Student: The target is the phenylacetic acid degradation protein PaaD from Micromonosporaceae: MTAVVDPTCEALGIELEQVGAGRARLRMPATAQMANLHGTVHGGYLFLLADAAFAYACNSQGALAVAHSAQISFLRAAAVGDQLVAEAVQVERHGRSGVYDVTVTRHTGEVIAVFRGNTIFFATSS

The starting design is a 66-residue minibinder: HLTLEEMAREVFGPNADRAIRFVRRVFESQGFPYSDEKAIRIFELAEELGVYSSPHLLALIRKVNN

The two are predicted to dock like this:
């Protein structure tokens, strides 16, 4: 599924490829606008992509979630022209808490960054 | 009371068309039967809960169709 979504995601060319069952996969092209003078993508764009994947994954099952905290580890540089893929998966959901892992890869398979997000789910009436 | 377009404009302002388009695409891709009444209810819930992002709309769409 490819959808035009929040204005920020649209402006960056982020596409939602798959979502459901506590998982999400998003794609973003690395553009010159995202890079420093060396052609390396700024980590903030990698964080934004991973955070978007995290948000879709944790909101994919009918329960409403907001982000509590997140962390990212930058493992490799991404370059202009890379096709970046973020895959988010639910690690655990217990009570009102959830933990999600996102892996950012370029289309050639290398891991660019790893991200962990923690959610708080809204209380729902039974 | 309000039409879908009126409700979307009230809740999302200039992003009303994006919100409507997103909801329709999710209903289609997930195989949920669409109605303007359901979309209006989703937007009412979004406003009540103070949530306005596309991932939050996804959660509300799934909630309304359960």
């Amino acid at each position: 599924m490819t959808a035009v979504v929040d204005p920020t995601c649209e402006a960056l060319g982020i596409e939602l490829e798959q979502v459901g069952a506590g998982r999400a996969r998003l794609r973003m092209p690395a553009t010159a606008q995202m890079a420093n003078l060396h052609g390396t993508v700024h980590g903030g764009y990698l964080f934004l992509l991973a955070d978007a994947a995290f948000a879709y994954a944790c909101n994919s099952q009918g329960a409403l979630a907001v982000a509590h905290s997140a962390q990212i580890s930058f493992l490799r540089a991404a370059a202009v022209g890379d096709q970046l893929v973020a895959e988010a998966v639910q690690v655990e959901r217990h009570g009102r808490s959830g933990v999600y892992d996102v892996t950012v890869t370029r289309h050639t398979g290398e891991v660019i960054a790893v991200f962990r997000g923690n959610t708080i789910f809204f209380a729902t009436s039974s | 009371h309000l039409t879908l377009e009126e409700m979307a404009r009230e809740v999302f302002g200039p992003n009303a068309d994006r919100a409507i388009r997103f909801v329709r695409r999710v209903f289609e891709s997930q195989g949920f039967p669409y109605s303007d009444e359901k979309a209006i209810r989703i937007f009412e819930l979004a406003e009540e809960l103070g949530v306005y992002s596309s991932p939050h709309l996804l959660a509300l769409i799934r909630k309304v169709n359960n």

How does it sit?

Tutor: All structures and binding effects here are computed, not measured. Binder helix 4 lies against target D6, V19 and the stretch from A55 to A65. From helix 2, F22 meets target V5 and Y56, while R18 forms a salt bridge with target E10.

Student: What does the first trial do, changing the binder's S to L at position 53 and H to E at position 56?

Tutor: The modelled interface deteriorates. Loop position 53 only grazes target D6 either way. Glutamate keeps histidine's contact with target L64 but loses its hydrogen bond to the target A65 backbone, a possible cause. The starting design remains the template, the best so far, on which mutations are made.

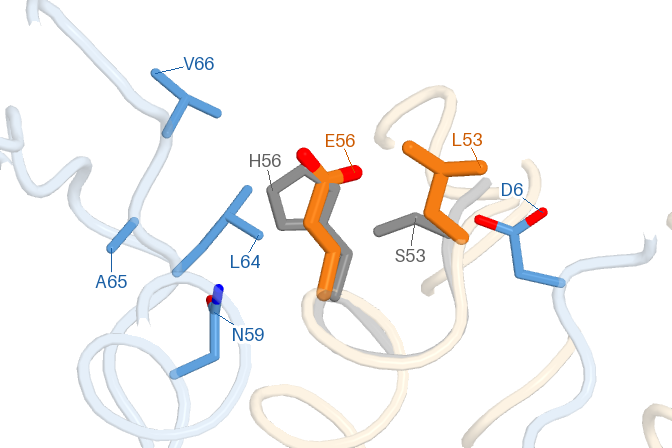
H to E at position 56 and S to L at position 53 (old gray, new orange), with target D6, L64 and A65 (blue). Dashes in these pictures mark polar contacts in a single prediction; the text goes by what most predictions agree on, which may be fewer bonds.

Student: And S to F at position 29 with L to G at position 58?

Tutor: Predicted affinity decreases sharply, and no reliable binding arrangement emerges. Serine touched target M1, and leucine target V19 and S60. Glycine may leave a gap and loosen helix 4, though either mutation could be responsible.

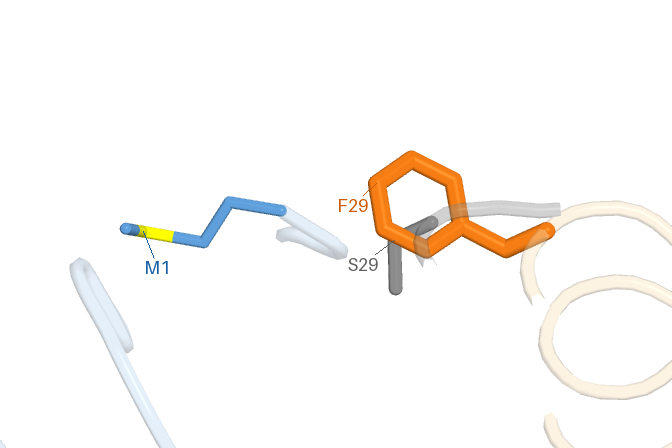
S to F at position 29, with target M1.

Student: R to K at position 18, F to A at position 22 and R to L at position 25?

Tutor: These are predicted to be very damaging, leaving the binder's placement uncertain. R25 hardly reached the target, so losing the ring against target V5 and Y56, or altering target E10's partner, seems the likelier cause.

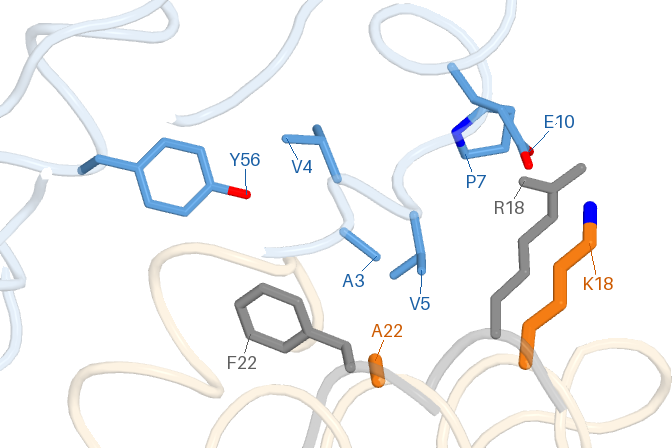
R to K at position 18 and F to A at position 22, with target V5, E10 and Y56.

Student: What about S to I at position 29, R to N at position 62 and K to R at position 63?

Tutor: The modelled interface improves, and this becomes the template. Position 29 trades target M1 for hydrophobic contact with L16, and R63 hydrogen-bonds to the target G62 backbone. N62 keeps contact with target Q61 but loses the bond to S60. Binder Q30 also reaches target V19. No single mutation can be credited.

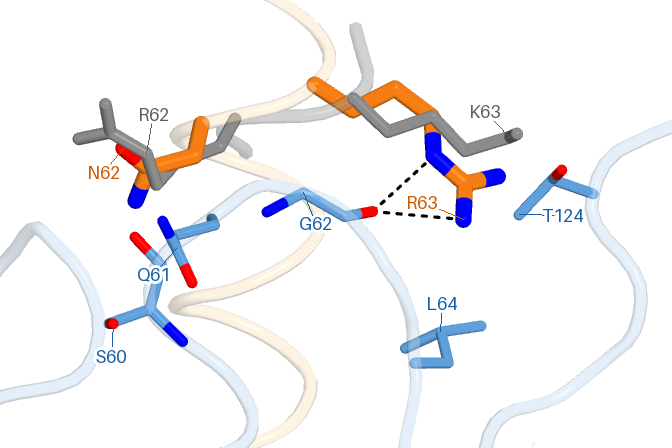
R to N at position 62 and K to R at position 63, with target S60, Q61 and G62.

Student: R to K at position 18, L to I at position 58 and L to K at position 60?

Tutor: That underperforms badly in silico. The salt bridge survives, but position 58 loses target N59, and binder R63 loses its hydrogen bond. K60 also puts a charge near hydrophobic target L64, which may be costly.

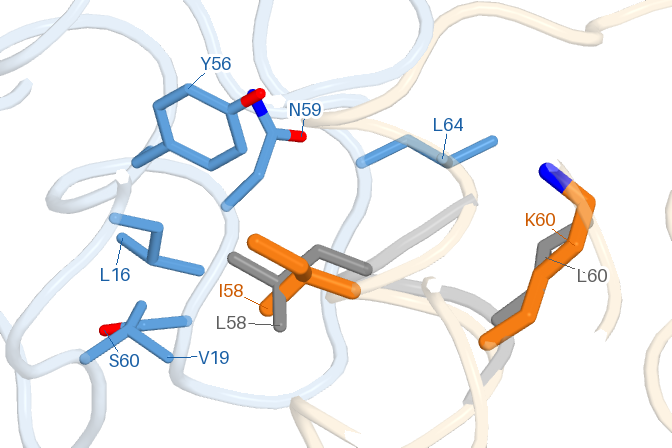
L to I at position 58 and L to K at position 60, with target V19, N59 and L64.

Student: R to Q at position 18, A to S at position 59 and R to Y at position 63?

Tutor: Predicted affinity decreases greatly. Serine adds hydrogen bonds to target N59 and A63, but glutamine offers target E10 only a neutral partner, and tyrosine drops the bond to target G62. The additions apparently cannot compensate.

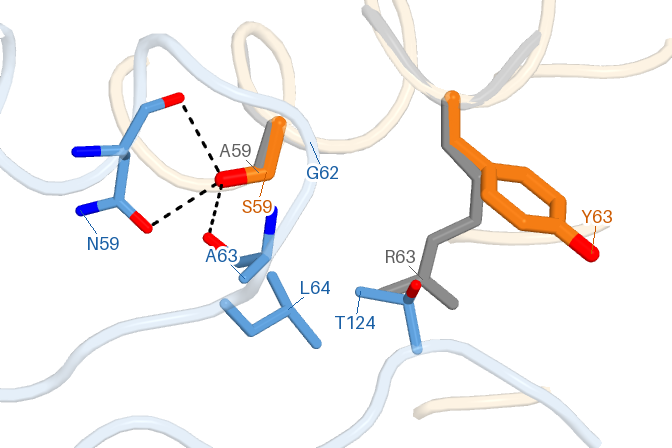
A to S at position 59 and R to Y at position 63, with target N59, G62 and A63.

Student: How about D to E at position 36 with S to P at position 54?

Tutor: The pair is predicted to be tolerated, with essentially no change, so the template stays. Position 36 in helix 3 makes no lasting contact, and proline keeps serine's contacts with target V5 and Y56 while touching D6.

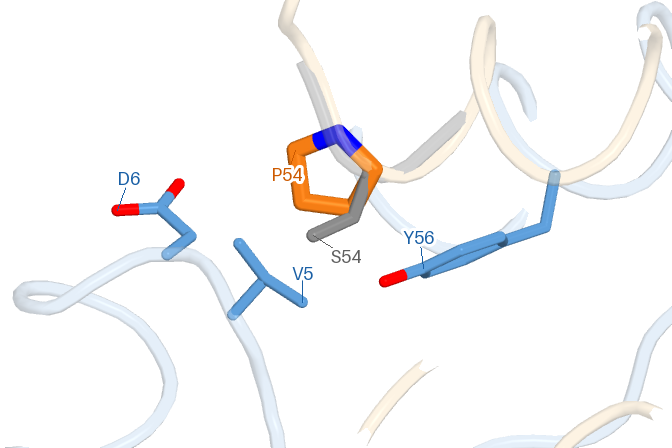
S to P at position 54, with target V5, D6 and Y56.

Student: R to K at position 25 and V to G at position 26?

Tutor: That is computed to be unfavorable. Their respective contacts with target T2 and L16 fade, and binder I29 and Q30 lose target L16 and V19. Glycine may unsettle helix 2.

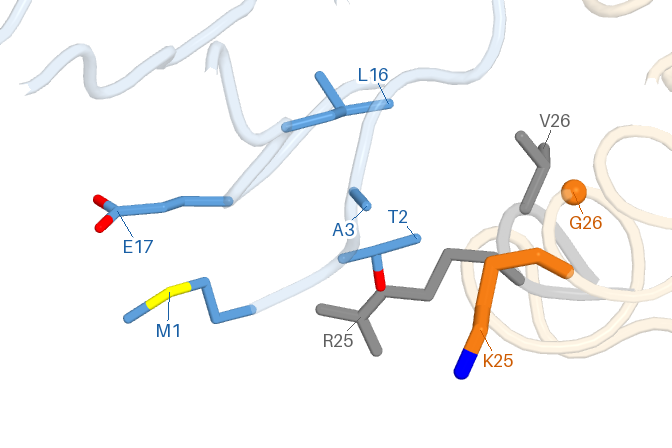
R to K at position 25 and V to G at position 26, with target T2 and L16.

Student: R to H at position 18 and I to H at position 29?

Tutor: The modelled interface deteriorates markedly. The salt bridge to target E10 becomes a hydrogen bond, and position 29 leaves target L16 for M1. Histidine probably replaces neither arginine's charge nor isoleucine's hydrophobic surface.

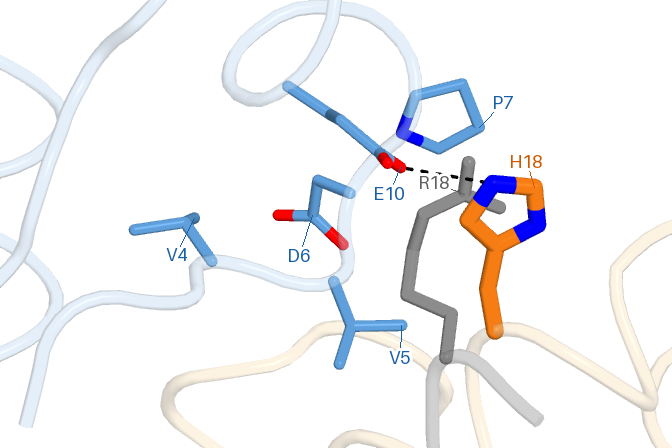
R to H at position 18, with target V5 and E10.

Student: What follows from R to V at position 21 and A to L at position 59?

Tutor: Predicted affinity decreases steeply, with no dependable model of the complex. R21 was peripheral, whereas A59 nestled against target N59 and L64, bonding backbone to backbone with the former. Leucine may not fit there.

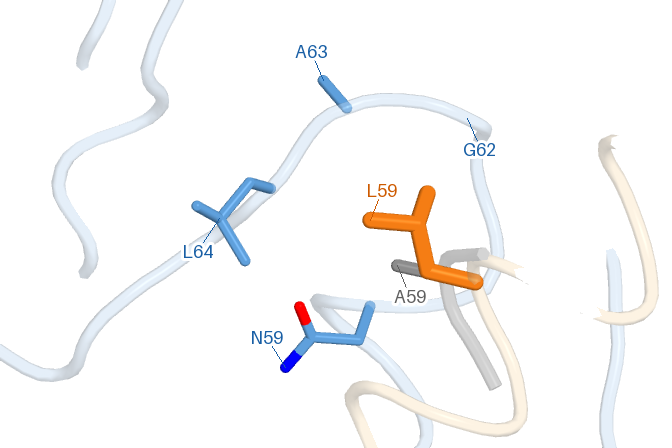
A to L at position 59, with target N59 and L64.

Student: R to W at position 25 and Q to T at position 30?

Tutor: This trial underperforms in silico. Tryptophan reaches target L16, but binder I29 loses it, and threonine gives up target V19, perhaps because it is too short.

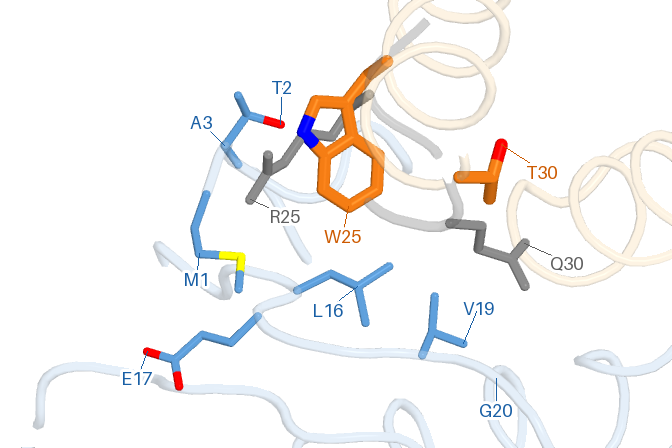
R to W at position 25 and Q to T at position 30, with target T2, L16 and V19.

Student: I to E at position 29 and P to A at position 55?

Tutor: Together they are computed to be highly unfavorable. Glutamate abandons target L16, plausibly a poor neighbor for a charge. Alanine keeps target A55 and Y56 but lacks proline's contact with N59.

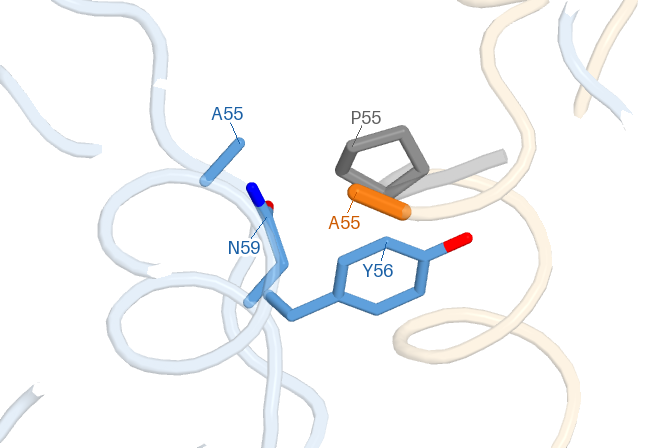
P to A at position 55, with target A55, Y56 and N59.

Student: And R to Y at position 25 with L to V at position 58?

Tutor: Predicted affinity increases, and both mutations enter the template. Where arginine touched target T2, tyrosine lies against M1 and A3 and hydrogen-bonds to the L16 backbone. Valine retains target V19 and Y56 while releasing N59 and S60. Binder F22 now reaches target L16, suggesting a snugger fit for helix 2.

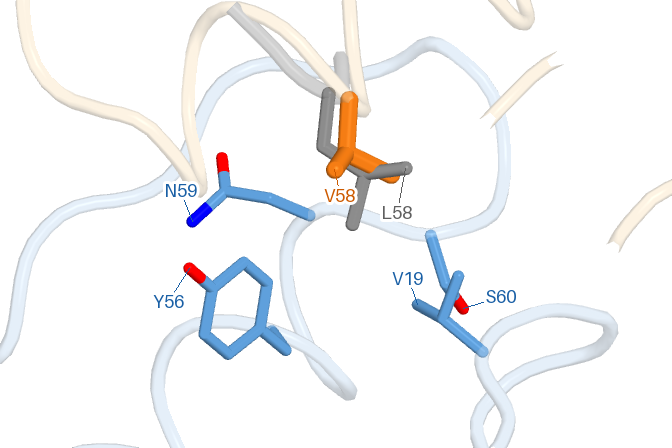
L to V at position 58, with target V19, Y56, N59 and S60.

Student: I to Q at position 29 and V to L at position 58?

Tutor: The modelled interface deteriorates severely. Leucine regains target N59 and S60 but loses Y56, while both position 29 and binder F22 part from target L16. Since leucine served in earlier templates, losing isoleucine may matter more.

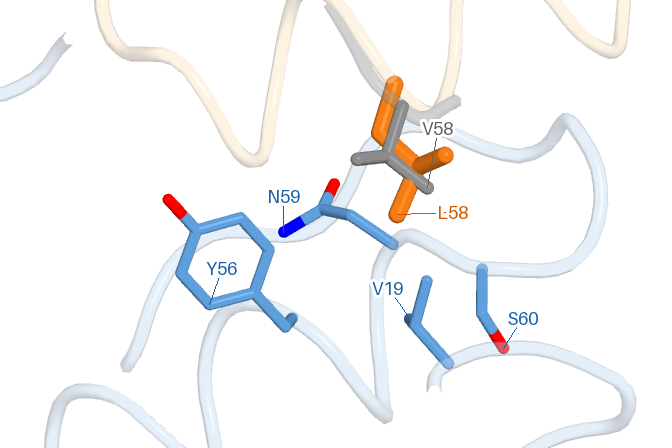
V to L at position 58, with target V19, Y56, N59 and S60.

Student: Y to H at position 25 and V to A at position 26?

Tutor: These are predicted to be damaging. Histidine preserves the bond to target L16 but no longer covers M1 and A3, and alanine loses valine's glancing contacts. Side-chain surface seems to count alongside the bond.

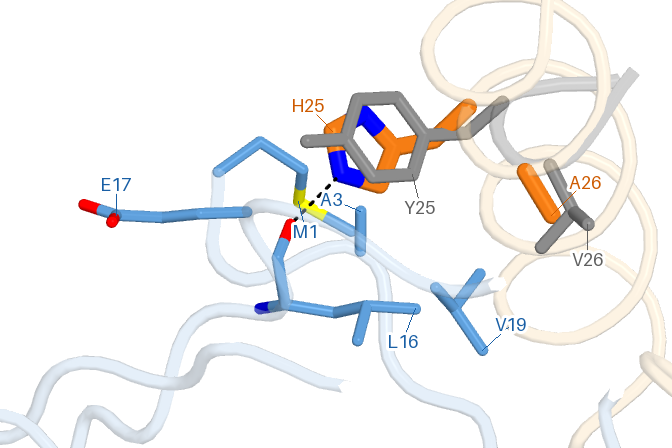
Y to H at position 25 and V to A at position 26, with target M1, A3 and L16.

Student: What about S to K at position 54 and P to L at position 55?

Tutor: That underperforms by a wide margin in silico. Lysine touches target V4, giving up serine's hydrogen bonds with target D6. Leucine keeps proline's partners, but binder H56 loses its bond to target A65, so helix 4 may shift.

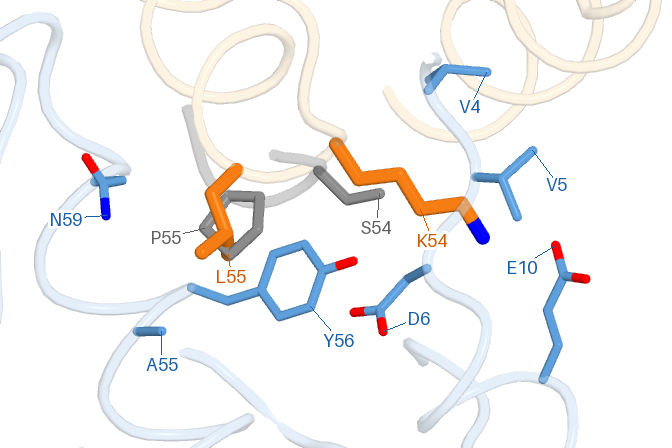
S to K at position 54 and P to L at position 55, with target V4, D6 and Y56.

Student: Y to F at position 25 and V to K at position 58?

Tutor: The pair is computed to be strongly unfavorable, and the binder cannot be placed reliably. Phenylalanine lacks the hydroxyl that probably bonded to target L16, and lysine brings charge where valine met target V19 and Y56. Either could explain it.

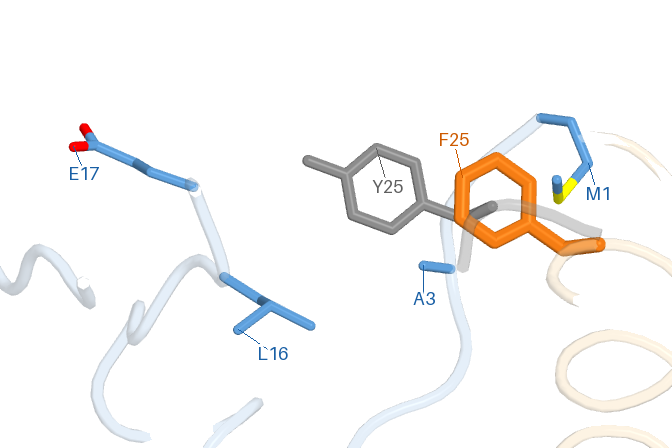
Y to F at position 25, with target M1, A3 and L16.

Student: Which design is best overall?

Tutor: The template carrying Y25, I29, V58, N62 and R63 far outperforms the start in silico, with a confidently modelled interface: HLTLEEMAREVFGPNADRAIRFVRYVFEIQGFPYSDEKAIRIFELAEELGVYSSPHLVALINRVNN

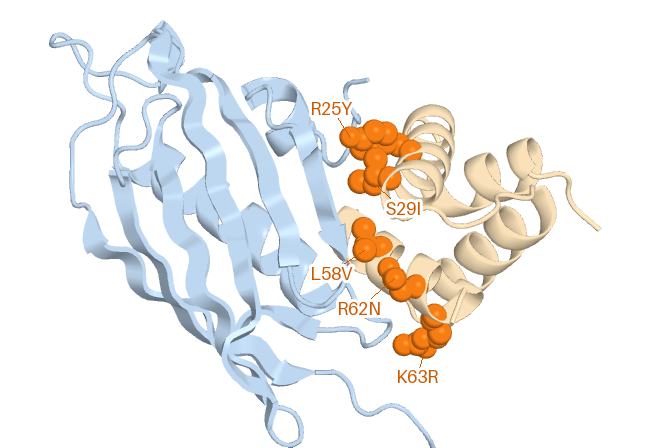
The final complex, with the target pale blue, the binder pale orange and side chains differing from the start as orange spheres.

Student: So what does this target want from a binder?

Tutor: Mutations came in groups, so individual preferences are inferences. In binder helix 2, the predictions favor arginine at 18 facing target E10, an aromatic ring at 22, tyrosine at 25 and hydrophobic isoleucine at 29 around target L16, and glutamine at 30 reaching target V19.

In helix 4, they favor serine or proline at 54, proline at 55, a compact hydrophobic residue at 58, small alanine at 59 and leucine at 60. Histidine at 56 and arginine at 63 supply hydrogen bonds to the target's backbone.

They argue against glycine within these helices, polar replacements at 29, lysine at 54, 58 or 60, bulk at 59, and giving up the salt bridge to target E10.